# Editing a minibinder against bacterial translation initiation factor 1

The target, bacterial translation initiation factor 1: MSKNKSKNREGVVYSTDPDFSYEEDKENEVETSPPAQQKLIISLDKKGRAGKVVTLITGFVGTEEDIEGLCKKLKNKCGTGGSTKDGEILIQGDFREKIMALLAAEGYKVKKSGG

The starting design, a helical minibinder of 94 residues: SISERAAELFAELGDARWELYEAVGEEMTEEAEELFREAKELQQELFQEGAPPDAEEEVEDLIERIREVLGERFRELIERVRELFRRVIEELRR

Predicted structure:
Amino acid sequence: MSKNKSKNREGVVYSTDPDFSYEEDKENEVETSPPAQQKLIISLDKKGRAGKVVTLITGFVGTEEDIEGLCKKLKNKCGTGGSTKDGEILIQGDFREKIMALLAAEGYKVKKSGG
Amino acid sequence: SISERAAELFAELGDARWELYEAVGEEMTEEAEELFREAKELQQELFQEGAPPDAEEEVEDLIERIREVLGERFRELIERVRELFRRVIEELRR
Repeated sequence: MSKNKSKNREGVVYSTDPDFSYEEDKENEVETSPPAQQKLIISLDKKGRAGKVVTLITGFVGTEEDIEGLCKKLKNKCGTGGSTKDGEILIQGDFREKIMALLAAEGYKVKKSGG
Repeated sequence: SISERAAELFAELGDARWELYEAVGEEMTEEAEELFREAKELQQELFQEGAPPDAEEEVEDLIERIREVLGERFRELIERVRELFRRVIEELRR
């Protein structure tokens, strides 16, 4: 006879997450849309401190992994730094023309803001 | 065109410069802004034209001036930028 003092193992999933639902995994992740279904807006942001000019890409719909991957590709092609923030991509410098061409070649619909 | 490894190093260098720029934040002075502009220009020159024989001295001179202006608070971030500049130059010379 084995000892059963430790009692029963858990047999039921405890929902300690107040937002738990049938869509738990989907609530934590936005599916990445195909490029042809995405409308990206390219603009130049000069509102920061003097000397800080960034090319801003907005409108991306997808996972954090995928927006970070796109950001990495753009940084590599431009030879500069960049980051993602709040679902947007920031590329250091004025690379609007190059980034529009790169994104269009990837199949995204691209538009230059203000232009 | 540059190698894939070089392209990744250039991107990392840009990220490190950006991280340092953001860390300075509200403490940014006109002198610091100019040094960041010089760092950006040096990176783009290396990316477009390659590494001249004295590139390492140019990097060390720039980094020394950055240290003098920003001080010890940012020492680790400055060292990261310095190291990435050196790695970029080495990769370009392969």

The site on the target runs from a helix carrying K72, K75, N76, K77 and C78, through a loop at G79 to G81, and across strands bearing K47, K52, V54, G82 and Q92. Another loop, with R49 and A50, lies at the far end. Lysines make the surface positive, while glycines leave stretches of backbone exposed. The binder meets it mainly with its first two helices.

Nothing here was measured in a lab: the structures and the outcomes are all computer predictions. Each candidate is made from the best design so far, the incumbent, and compared with it. Edits always refer to binder residues.

## 1. A7->V

With A7->V, predicted affinity falls sharply. In the starting design, A7 on the binder's first helix rests against the target's N76. With valine there, the candidate has no reliable placement on the target. Valine is bulkier and less comfortable in a helix than alanine, so a snug spot that suits a small side chain is a reasonable inference. The starting design stays the incumbent.

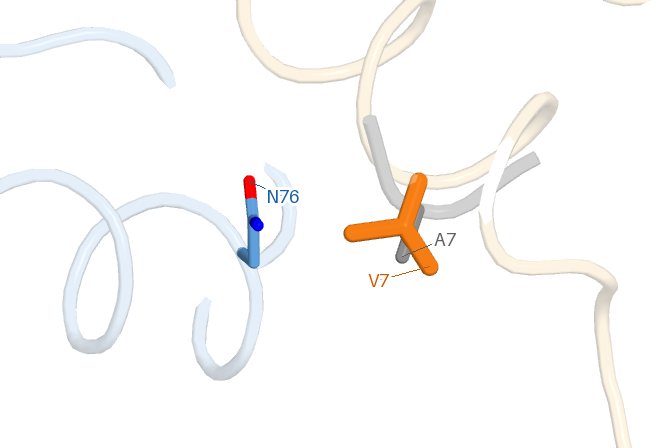
A7->V beside the target's N76, with the old side chain in gray, the new one in orange and target residues in blue. Dashes in these pictures mark polar contacts in a single prediction; the text follows the consensus of the predictions, so the two can differ.

## 2. A7->E + F10->L + W18->F

A7->E + F10->L + W18->F is expected to be a much weaker binder. All three positions face the target from helix 1: A7 meets N76, F10 covers G79, and W18 spreads over K52, V54, G82 and Q92. The edits enlarge the alanine and shrink both aromatic residues, and no trustworthy complex emerges. Crowding or lost packing could be responsible, and the candidate is dropped.

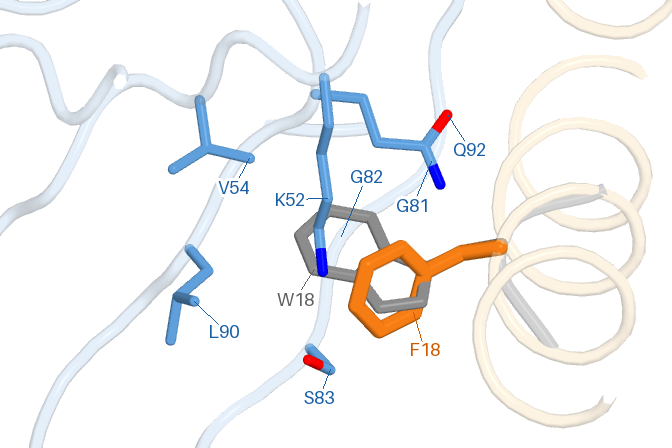
W18->F, with the variant laid onto the earlier design's pose, near the target's K52, V54, G82 and Q92.

## 3. G14->A + E22->K + Q44->E

After G14->A + E22->K + Q44->E, predicted affinity drops steeply. The binder's G14 only grazes the target's T80, G81 and Q92, while E22 forms a salt bridge with K52 and Q44 hydrogen bonds to the backbone of G79.

The new arrangement is uncertain, but each edit has a plausible cost. Alanine adds a methyl group near the target, lysine puts a positive charge beside another, and glutamate cannot donate a hydrogen bond as glutamine can. None is kept.

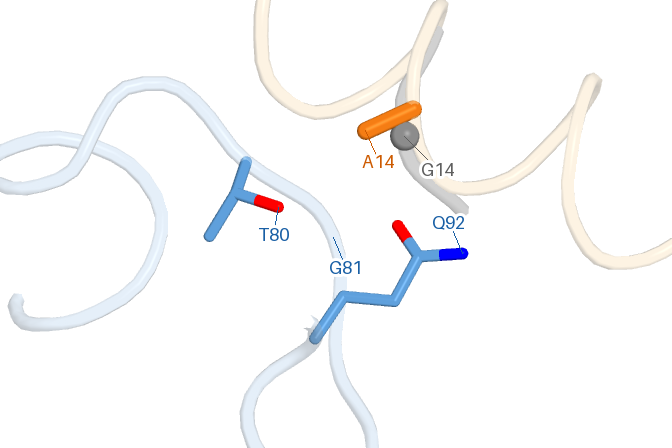
G14->A next to the target's T80, G81 and Q92.

## 4. F10->Y + A11->H + F47->V

The candidate with F10->Y + A11->H + F47->V is expected to bind far more weakly. In the incumbent, F10 and F47 lie against the target's G79, F47 also covers C78, and A11 sits against K75. Flat rings suit the exposed backbone around a glycine. Valine removes one ring, while the other edits add bulk, and the candidate cannot be placed with confidence. The causes cannot be separated, and the incumbent stands.

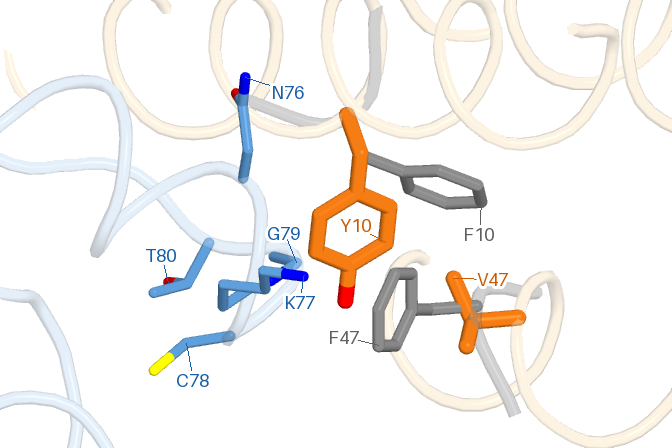
F47->V and F10->Y, with the variant laid onto the earlier design's pose, along the target's N76 to T80.

## 5. R17->A + E33->Q + Q44->F

R17->A + E33->Q + Q44->F lowers predicted affinity. The binder's R17 hydrogen bonds to the target's Q92, and Q44 to the G79 backbone, bonds that alanine and phenylalanine side chains cannot make. E33, on helix 2, brushes the target's R49 to G51 loop and loses its charge. Weaker polar anchoring may explain the result, though there is no dependable structure to check. The starting design remains in place.

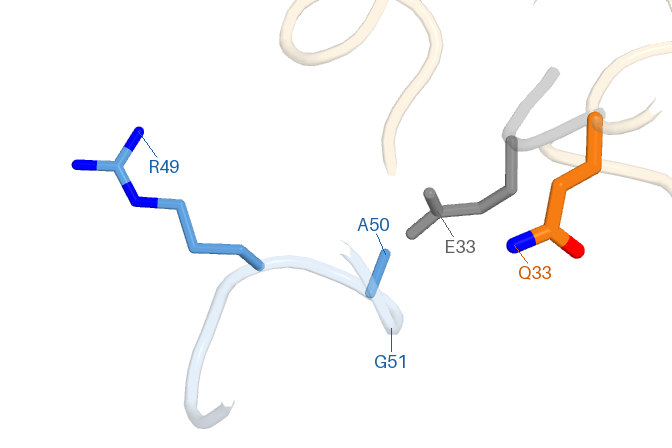
E33->Q near the target's R49, A50 and G51.

## 6. E34->R + R37->D

E34->R + R37->D raises predicted affinity. Neither helix 2 position has a steady target contact beforehand, and R34 still has none. D37, however, forms a salt bridge with the target's K52, and elsewhere the binder's E8 settles against K72.

The pair leaves net charge unchanged, so placement seems to matter: an acid now sits within reach of a target lysine. That makes D37 the likelier contributor, although it is not tested alone. Both edits enter the new incumbent.

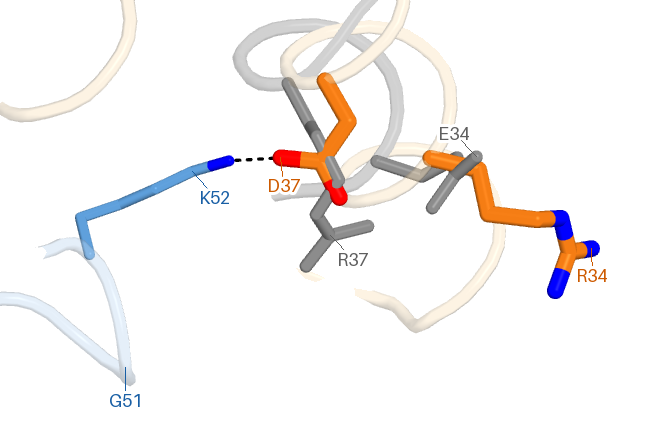
R37->D and E34->R, shown with the target's G51 and K52.

## 7. V88->I

V88->I is expected to give a weaker binder. The position is on helix 4, away from the interface, and neither side chain has a steady contact with the target. The binder's E8 loses its packing against K72. A small shift in the helical bundle is possible, but the contacts do not explain how this distant edit acts. Valine stays.

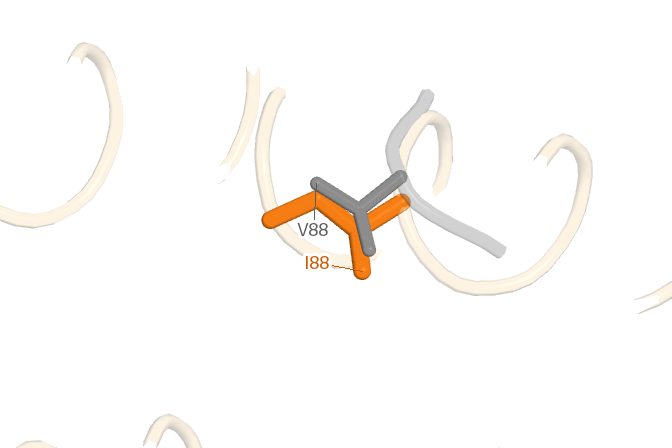
V88->I, with no target residue close enough to be drawn.

## 8. E8->D + E64->R + R87->E

With E8->D + E64->R + R87->E, the candidate is expected to be a stronger binder. The binder's E8 lies against the target's K72 and forms a salt bridge with it. The shorter D8 keeps that bridge and adds a hydrogen bond to N76, while the binder's F47 extends its packing to K77.

Positions 64 and 87, on helices 3 and 4, have no steady target contact before or after. Aspartate's fit is the most visible explanation, though the distant edits may contribute. All three are carried forward.

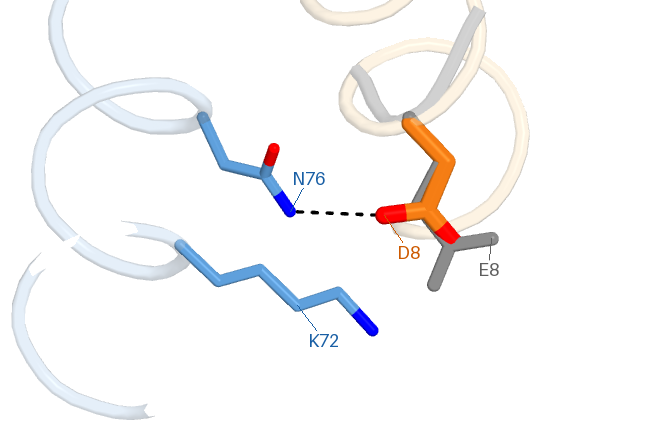
E8->D beside the target's K72 and N76.

## 9. D8->E + R17->S + F36->Q

D8->E + R17->S + F36->Q leaves predicted affinity about the same. Back at glutamate, position 8 only skims the target's K72 and N76. In this incumbent R17 merely grazes T80 and Q92, and F36 grazes K52, and their replacements make no steady contact.

Losing the D8 bonds has no clear net cost, which the contacts do not explain and which cautions against crediting D8 alone for the previous gain. The incumbent is retained.

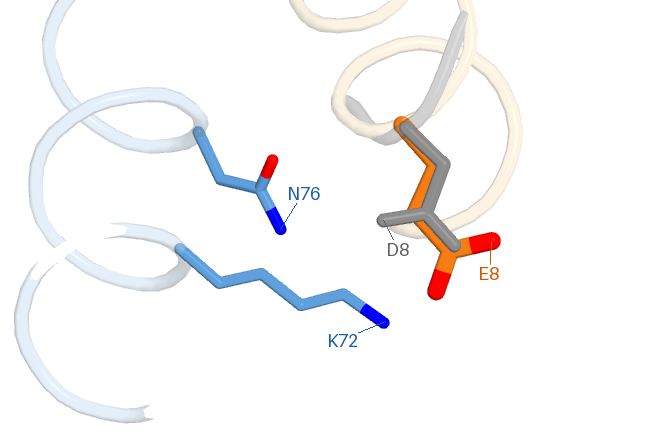
D8->E beside the target's K72 and N76.

## 10. K40->E

Predicted affinity rises with K40->E. The binder's K40, a helical turn from D37, has no steady target contact, whereas E40 forms a salt bridge with the target's K52. The binder's W18 also gains packing against K47, and E33 against A50.

This edit stands alone, so the gain belongs to it. It probably works by replacing a charge that the target's lysines repel with one they attract. The candidate becomes the incumbent.

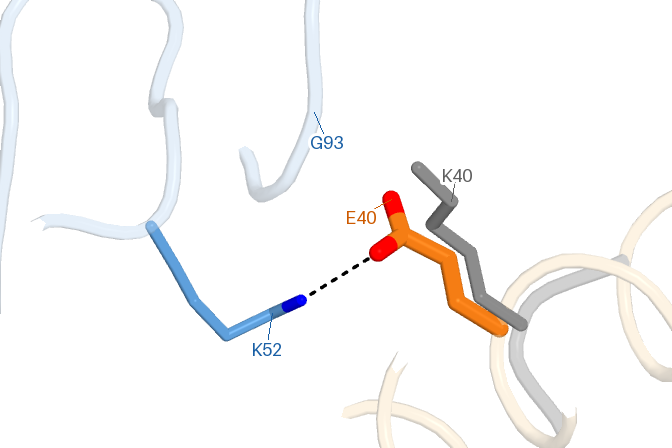
K40->E near the target's K52 and G93.

## 11. A7->Q + D15->N + E40->A

For A7->Q + D15->N + E40->A, predicted affinity falls a long way. The incumbent's D15 forms a salt bridge with the target's K75 and a hydrogen bond to the G82 backbone, and E40 pairs with K52. This candidate neutralizes both acids and enlarges the residue against N76. Any of these could explain why it finds no convincing position on the target, and it is set aside.

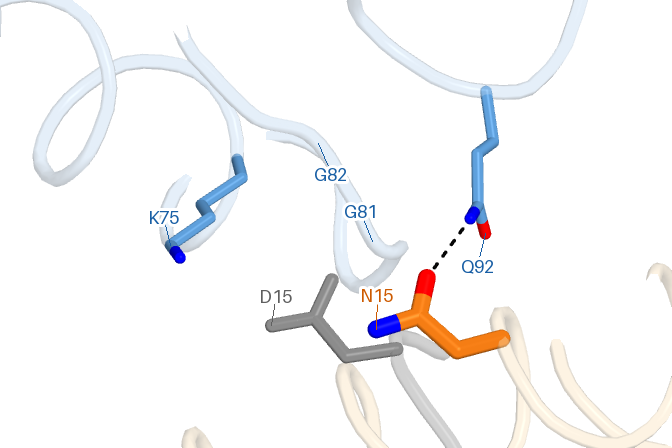
D15->N among the target's K75, G81, G82 and Q92.

## 12. D15->L

D15->L alone is expected to make a far weaker binder. Leucine can neither pair with the target's K75 nor hydrogen bond to the G82 backbone, and the modelled complex becomes unreliable. The likely lesson is that this spot needs a compact, negatively charged group. That also fits the previous candidate, where asparagine kept the shape but not the charge. D15 is kept.

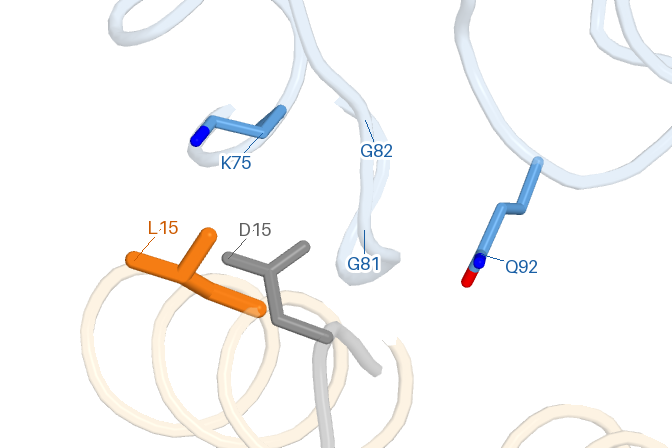
D15->L among the target's K75, G81, G82 and Q92.

## 13. A7->L + E26->R + E40->P

A7->L + E26->R + E40->P brings a large fall in predicted affinity. The binder's E26, in the loop after helix 1, lies against the target's R49 and makes a backbone hydrogen bond to it. Arginine there would face a like charge. Proline gives up the bridge to K52 and may disrupt helix 2, while leucine may crowd N76. With no credible placement these remain suspicions, and the incumbent holds.

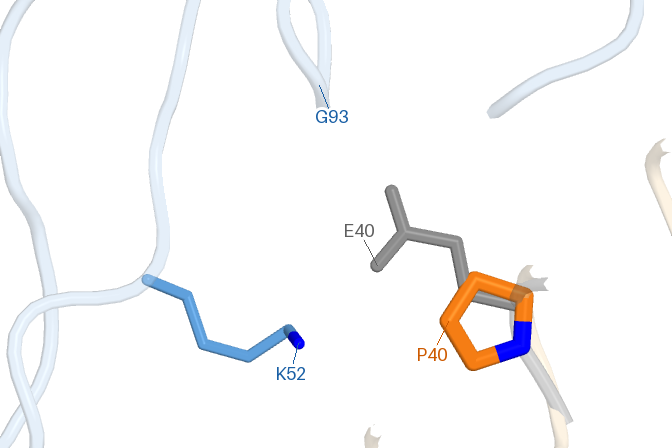
E40->P, with the variant laid onto the earlier design's pose, near the target's K52 and G93.

## 14. F10->Y + D37->E

The pair F10->Y + D37->E is expected to weaken binding greatly. Y10 still covers the target's G79, but E37 loses the salt bridge to K52, and the binder's F47 slips off K77. Both edits are chemically modest. Glutamate's extra length may misplace its charge, or tyrosine's hydroxyl may disturb the fit around the loop. Neither edit is adopted.

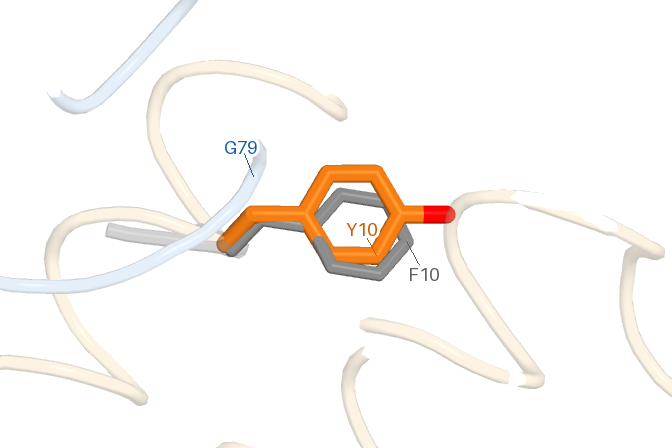
F10->Y against the target's G79.

## 15. F10->W + M28->L + F47->Y

Predicted affinity is much lower with F10->W + M28->L + F47->Y. W10 stays on the target's G79. Y47 keeps the packing on K77, C78 and G79 and adds hydrogen bonds to the backbone of N76 and K77. In the binder's loop, M28 had a backbone hydrogen bond to R49, and L28 has no steady contact.

The added bonds do not rescue the candidate, perhaps because the loop loses its hold or the larger ring fits poorly. The incumbent is unchanged.

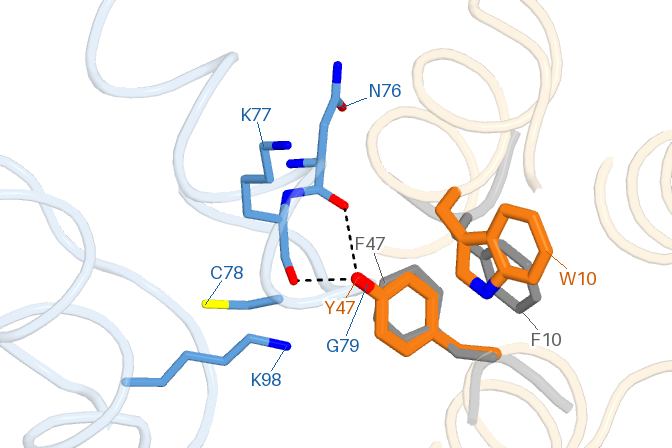
F47->Y and F10->W, shown with the target's N76 to G79 and K98.

## 16. F47->Y

On its own, F47->Y leaves predicted affinity essentially unchanged. Tyrosine again hydrogen bonds to the backbone of the target's N76 and K77, and it covers C78 and G79 but no longer packs against K77. The new bonds may just offset the lost packing and the cost of taking a hydroxyl out of water. This points to F10->W, M28->L or the combination as the source of the previous fall. F47 stays.

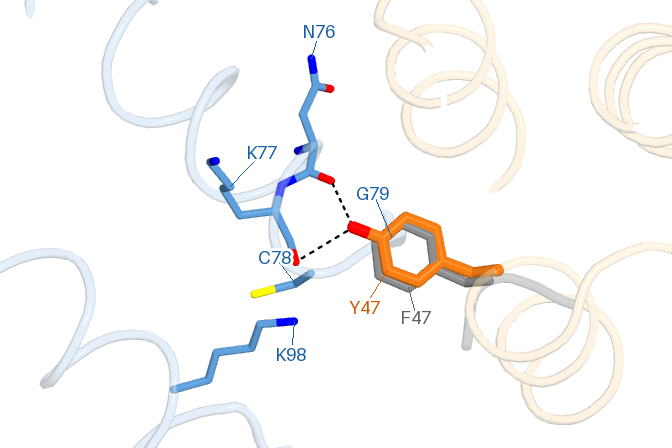
F47->Y, shown with the target's N76 to G79 and K98.

## 17. A7->D + M28->D + F47->Y

A7->D + M28->D + F47->Y is expected to be a much weaker binder. D7 still meets the target's N76, but the neighboring D8 loses its hydrogen bond to that residue. D28 trades the backbone bond to R49 for packing on A50. Y47 bonds to the N76 backbone but leaves K77, and the binder's Q44 loses contact with F95.

Since tyrosine alone is neutral, suspicion falls on the new aspartates. Even on a positive surface, extra acids apparently need the right position. The candidate is not kept.

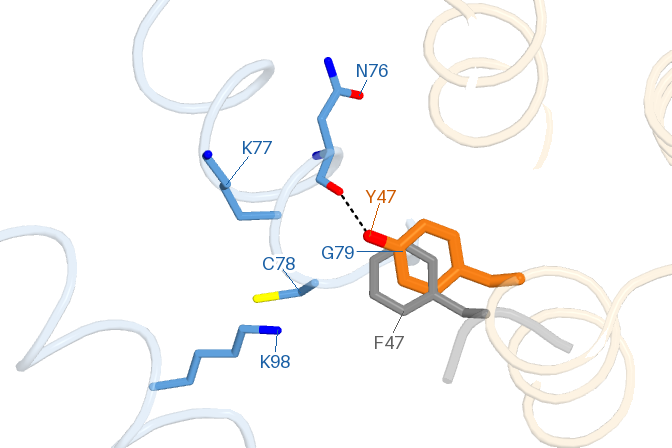
F47->Y in this combination, shown with the target's N76 to G79 and K98.

## The best design

Candidate 10 is the best overall, carrying E8->D + E34->R + R37->D + K40->E + E64->R + R87->E. It is expected to be a far stronger binder than the starting design, and its interface is predicted with confidence.

Its sequence: SISERAADLFAELGDARWELYEAVGEEMTEEAERLFDEAEELQQELFQEGAPPDAEEEVEDLIRRIREVLGERFRELIERVRELFREVIEELRR

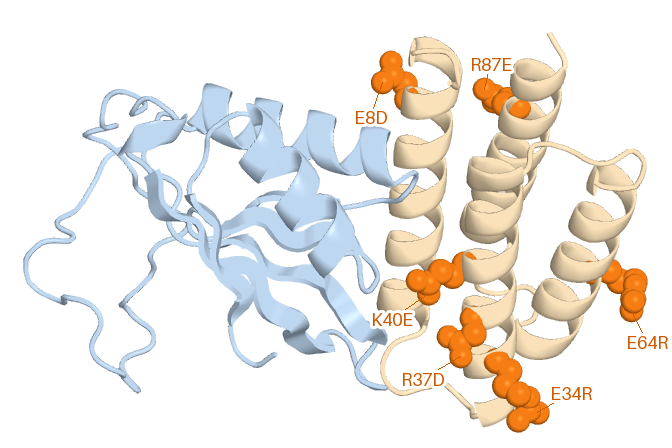
The whole final complex, with the target in pale blue, the binder in pale orange and the side chains that differ from the start as orange spheres.

## What this target wants from a binder

The predictions favor acids placed to meet particular target lysines. In the best design, D8 pairs with K72, D15 with K75, E22 with K47, and both D37 and E40 with K52. Single edits give the firmest support to D15 and E40, while the case for D8 is weaker.

They also favor aromatic rings over the flatter patches: binder F10 and F47 around the target's G79, and W18 across K47, K52, V54 and Q92. Tyrosine is tolerated at 47 without a predicted gain. Small residues, A7, A11 and G14, sit where helix 1 approaches the target. Binder Q43 and Q44 hydrogen bond to the backbone around G79, and the loop at E26 and M28 holds R49 through backbone bonds. Most of these positions were changed only in combination, or not at all, so their individual importance is less certain.

The predictions argue against enlarging position 7, removing the charge at 15, or leaving a positive residue at 40. Replacing F10 or M28, or lengthening D37, also looks risky, though each was tried only alongside other edits. Even a conservative edit far from the site, such as V88->I, can lower predicted affinity.